User: The target is an ArsR family transcriptional regulator: MTTALHATVEAQACCAPLVAAPISPPDAEALARTLKALADPTRLRLLSLVAAHEGGEACVCDLTDPVGLSQPTVSHHLKVLVDAGLLTRDKRGVWAYYALVPGALDSVAAVLATRLRG

The starting nanobody, numbered sequentially like the target, is: QVQLVESGGGLVQAGGSLRLSCAASGRAFLLLIYGWFRQAQGKEREFVATINTLDGSTYYTNSVKGRFTISRDDATNTVYLQMNSLKPEDTAIYYCAAKYYTRSGLSPDPSKYLYWGQGTQVTVSS

Reply: All structures and binding effects here are predictions from modelled interfaces, not measurements.

User: The first trial changes the binder's CDR1, with L to D at position 30 and L to I at position 32. Is that favourable?

Reply: No, it is predicted to be unfavourable. Neither version docks reliably, so contacts cannot explain the decline. The starting design remains the parent, the best design so far.

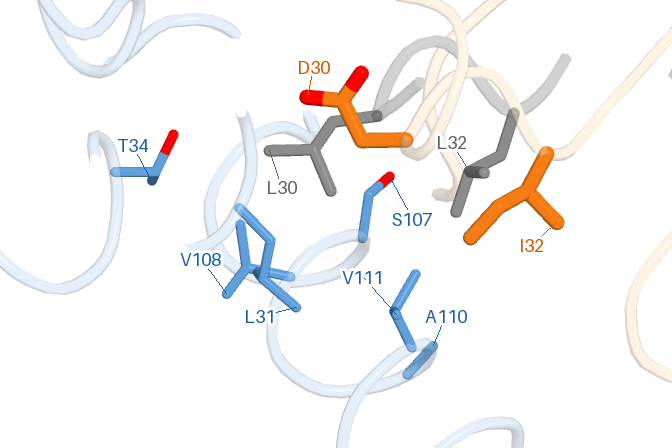
L to D at position 30 and L to I at position 32 near target S107 and V111, with old side chains gray, new ones orange and target residues blue. Each close-up shows one of several predicted models, with close polar atoms joined by dashes; the description keeps to bonds found in a majority of the models.

User: Would L to A at position 32, with Y to R at position 101 in CDR3, be worth keeping?

Reply: No, predicted binding declines. One hydrophobic side chain shrinks and an aromatic ring gives way to a positive charge, but there is still no dependable pose to interpret.

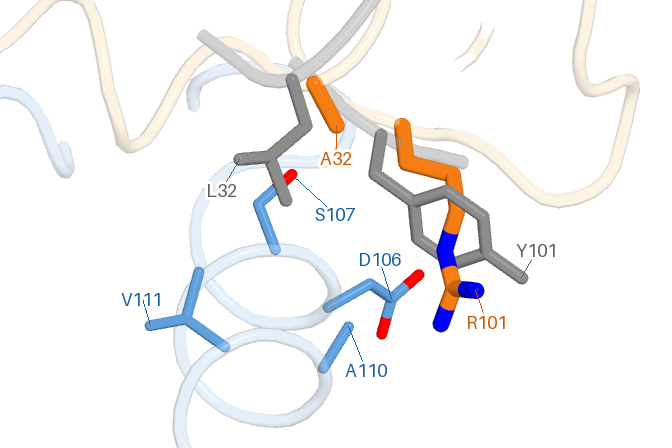
L to A at position 32 and Y to R at position 101, with target D106, S107, A110 and V111.

User: F to K at position 29 and L to V at position 32: keep or toss?

Reply: Toss; modelled binding worsens. CDR1 becomes less hydrophobic, but its placement stays uncertain, so the cause is unclear.

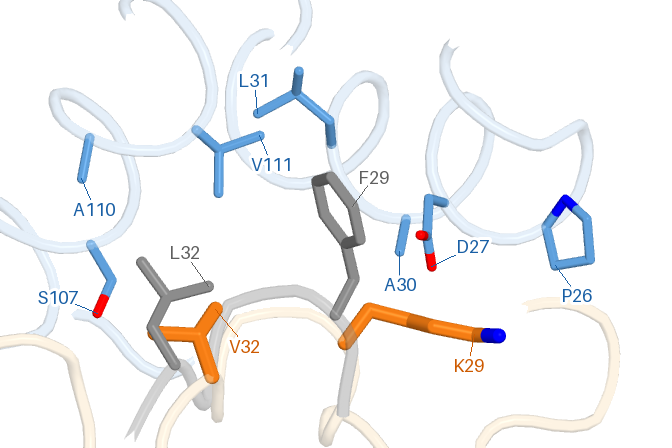
F to K at position 29 and L to V at position 32, with target D27, A30, L31 and V111.

User: After L to N at position 30 and R to N at position 103, does the binder bind more or less avidly?

Reply: Less avidly, the prediction suggests. These neutral amides in CDR1 and CDR3 yield no settled interface to explain why, and the parent stands.

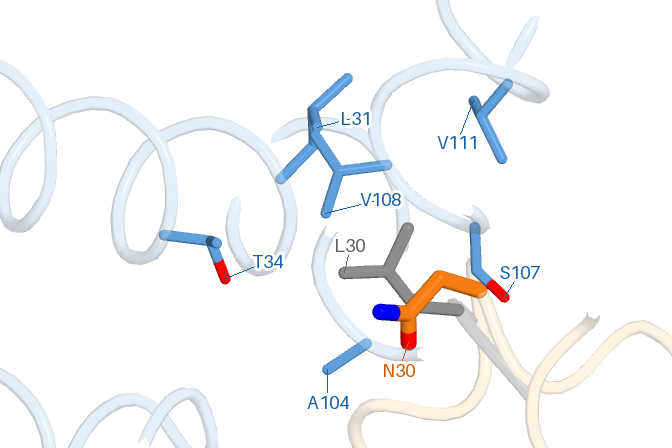
L to N at position 30, with target A104, S107 and V108.

User: How do K to E at position 99 and L to R at position 114, both in CDR3, alter recognition?

Reply: Predicted recognition improves, and this becomes the parent. A credible pose appears where there was none. The binder's R114 lies against the target's loop residue P102 and hydrogen bonds to its backbone, while E99 only grazes that proline. Arginine can donate a hydrogen bond to a backbone carbonyl, which a leucine side chain cannot, though this trial does not separate the two mutations.

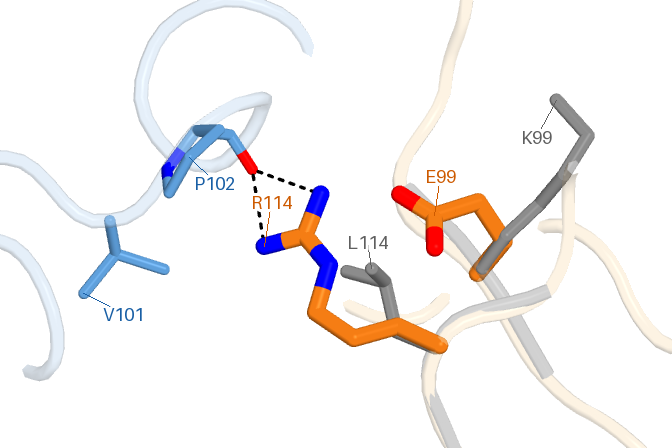
K to E at position 99 and L to R at position 114 near target V101 and P102, with the old binder laid onto the new pose.

User: Is F to Y at position 29, with L to M at position 32, a favourable change?

Reply: No, it is predicted to be strongly unfavourable. In the parent, F29 rests on the target's D27, A30, L31 and V111, and L32 on its S107 and V111. The variant has no reliable pose. This largely nonpolar surface may fit the added hydroxyl or the more flexible methionine poorly.

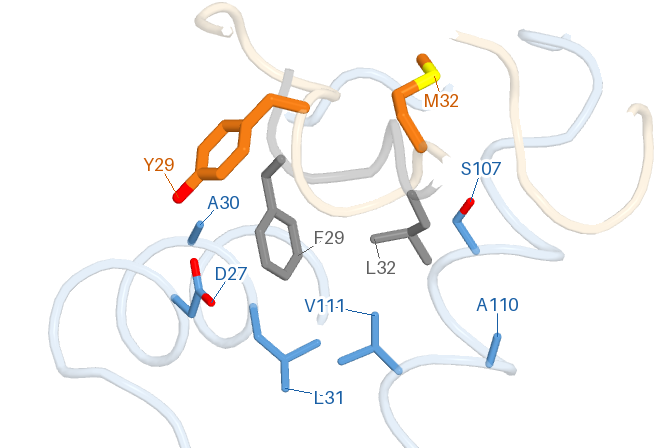
F to Y at position 29 and L to M at position 32, laid onto the parent's pose near target A30, L31, S107 and V111.

User: Would L to D at position 30, with L to G at position 54 in CDR2, be worth adopting?

Reply: No, predicted binding declines sharply. Both leucines sit on one target helix: L30 against A104, S107 and V108, with a backbone hydrogen bond to S107, and L54 against A110, V111, T114 and R115. The variant no longer docks convincingly. Burying a charge and removing a side chain could each be costly.

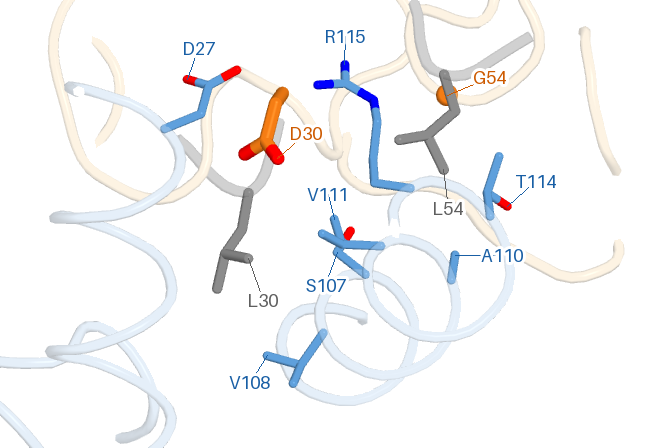
L to D at position 30 and L to G at position 54, laid onto the parent's pose near target S107, V108, V111 and T114.

User: F to L at position 29 and R to L at position 114: keep or toss?

Reply: Toss; modelled binding worsens greatly. The pair removes the ring lying on the target's A30 and L31 and the arginine bonded to its P102, and the pose becomes uncertain. Either loss could be responsible.

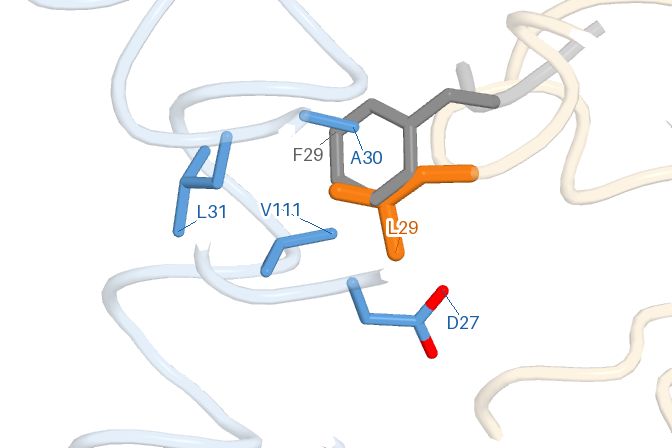
F to L at position 29, with target D27, A30, L31 and V111.

User: After F to L at position 29 alone, is binding more or less avid?

Reply: Much less avid, by prediction. Even with R114 intact, the pose that sets F29 on the target's D27, A30, L31 and V111 is lost. Hydrophobicity alone is apparently not enough at this position.

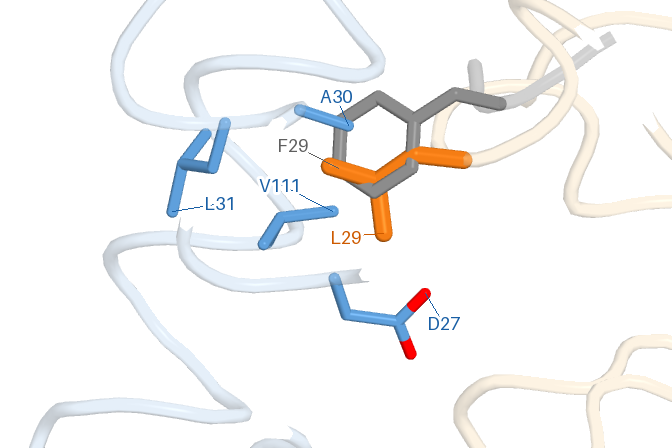
F to L at position 29 as a single mutation, with target D27, A30, L31 and V111.

User: How does Y to I at position 101 alter recognition?

Reply: Predicted recognition worsens. Like tyrosine, isoleucine touches the target's D106 and S107 and makes a backbone hydrogen bond to S107, but it misses A110. The ring's reach along the helix probably helps. CDR1 also shifts: the binder's R27 moves its hydrogen bond from the backbone of target V82 to that of A84, and F29 trades target A30 for I23.

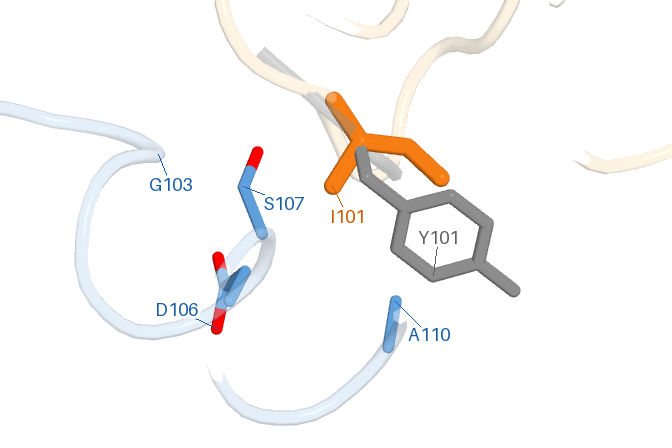
Y to I at position 101, with target D106, S107 and A110.

User: Is R to P at position 27 in CDR1, with N to S at position 52 in CDR2, favourable?

Reply: Yes, it is predicted to be favourable, and it becomes the parent. The binder's R27 gives up a salt bridge with target D83 and a hydrogen bond to the V82 backbone, and P27 rests on target G85 instead. Position 52 has no lasting contact either way. In the framework, R72 escapes the like charge of target R115, while D74 gains a hydrogen bond to target S24 but nears the negative D27. Proline may stiffen CDR1 usefully, though neither mutation can be credited alone.

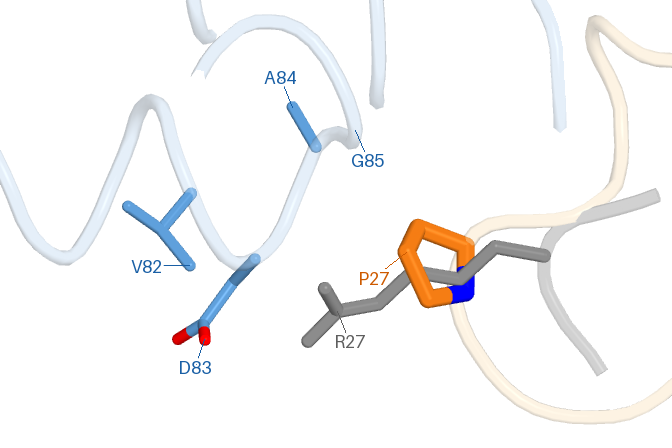
R to P at position 27, with target V82, D83, A84 and G85.

User: Would L to F at position 30, with R to N at position 114, be worth keeping?

Reply: No, predicted binding drops steeply, and no trustworthy pose remains. Phenylalanine may not fit where leucine meets the target's A104, S107 and V108, and asparagine may be too short to reach its P102.

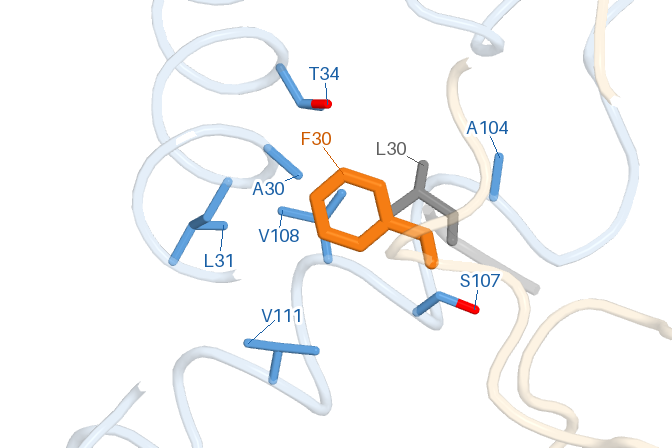
L to F at position 30, with target A104, S107 and V108.

User: F to Q at position 29: keep or toss?

Reply: Keep; modelled binding improves, making this the parent. F29 lies on the target's D27, A30 and L31, whereas Q29 merely brushes A30 and R33. Elsewhere, the binder's T53 gains a backbone hydrogen bond to target R115 and Y101 gains contact with target D106, although binder R72 again approaches R115. The binder may be settling better against that helix. The contacts do not explain why glutamine helps when leucine hurts, and the two are tested in different parents.

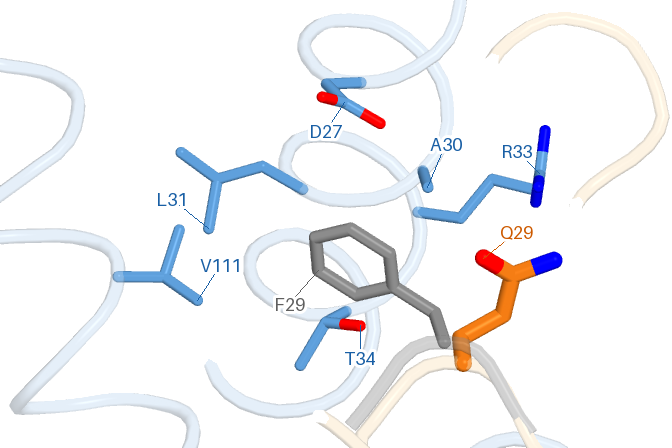
F to Q at position 29, with target D27, A30, L31 and R33.

User: After R to L at position 114 alone, does it bind more or less avidly?

Reply: Less avidly, in the prediction. Arginine's hydrogen bond and packing against target P102 both go, and leucine finds no stable partner. This isolates a benefit of R114, probably from its length and ability to donate hydrogen bonds.

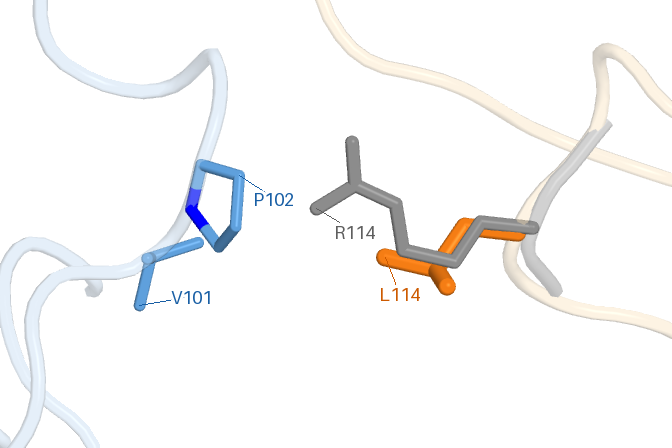
R to L at position 114, with target V101 and P102.

User: How does L to V at position 30 alter recognition?

Reply: Predicted recognition worsens greatly. L30 nestles against the target's A104, S107 and V108, while the valine variant has no dependable pose. Valine is also hydrophobic but is shorter and branches nearer the backbone, so the site seems to need leucine's particular shape.

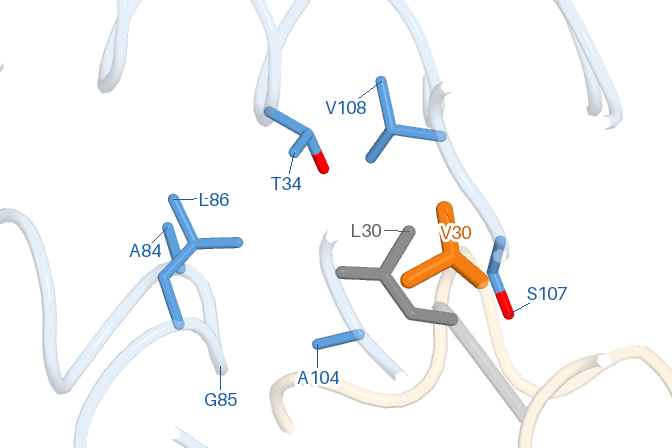
L to V at position 30, with target A104, S107 and V108.

User: Is L to K at position 30, with Y to R at position 101, favourable?

Reply: No, it is predicted to be very unfavourable. Both original residues pack on the target helix and make backbone hydrogen bonds to its S107, and the variant cannot be placed reliably. Charged side chains probably suit this snug contact poorly, even with the target's acidic D106 nearby.

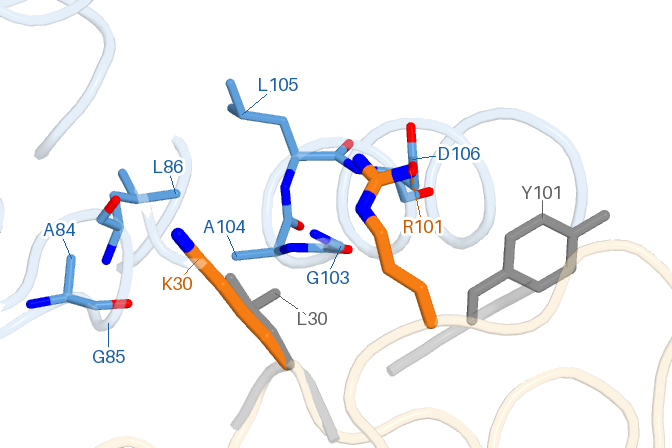
L to K at position 30 and Y to R at position 101, laid onto the parent's pose near target L86, A104 and D106.

User: Would Y to L at position 101, with R to L at position 114, be worth adopting?

Reply: No, predicted binding declines markedly. The ring on the target's D106, S107 and A110 goes along with the bond to its P102, and docking becomes uncertain. The drop exceeds that from the mutation at 114 alone, suggesting that leucine replaces Y101 poorly.

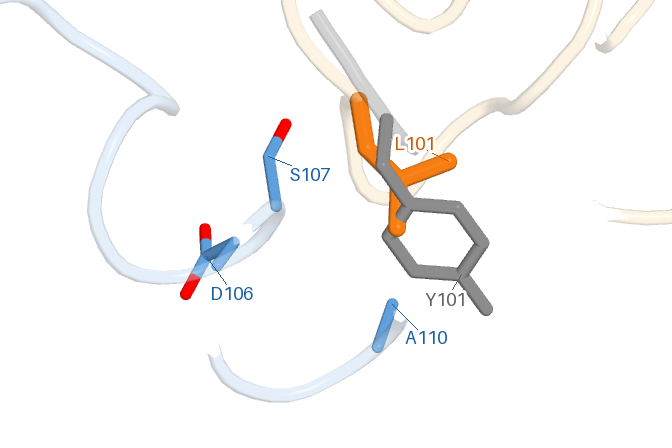
Y to L at position 101, with target D106, S107 and A110.

User: Y to S at position 101 and R to N at position 114: keep or toss?

Reply: Toss; modelled binding worsens. S101 retains the backbone hydrogen bond to target S107 but none of tyrosine's packing, and N114 does not hold on to target P102. The contacts do not show why this pair costs less than the two leucines.

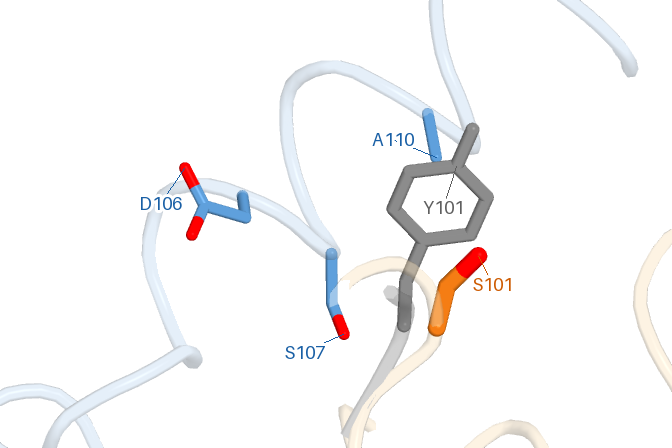
Y to S at position 101, with target D106, S107 and A110.

User: That is the last trial. Which design is best, and what does this target want?

Reply: The best carries R to P at position 27, F to Q at position 29, N to S at position 52, K to E at position 99 and L to R at position 114. It is predicted to bind far better than the start, with moderate confidence in its interface.

Its sequence is: QVQLVESGGGLVQAGGSLRLSCAASGPAQLLLIYGWFRQAQGKEREFVATISTLDGSTYYTNSVKGRFTISRDDATNTVYLQMNSLKPEDTAIYYCAAEYYTRSGLSPDPSKYRYWGQGTQVTVSS

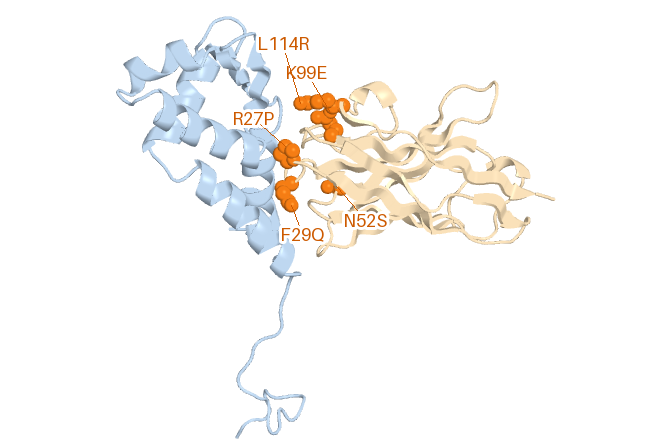
The final complex, with the target pale blue, the binder pale orange and side chains that differ from the start as orange spheres.

The predictions favour a binder that covers the target helix from A104 to R115 with close-fitting, largely nonpolar side chains. The binder's L30 meets A104, S107 and V108, and its Y101 spans D106, S107 and A110, each with a backbone hydrogen bond to S107. Binder L32 and L54 extend the cover over V111, though neither is tested alone. At the neighbouring target loop, the binder's Y100, never varied, contacts V101 and G103, and its R114 supplies a long hydrogen bond donor for P102.

At the edge, the predictions favour glutamine over phenylalanine at binder position 29 and accommodate proline at 27, while S52 and E99 have no separately shown benefit. They argue against shortening L30 or replacing the Y101 ring or R114, and every combination that puts a charged, polar or aromatic residue at position 30 is also predicted to bind worse.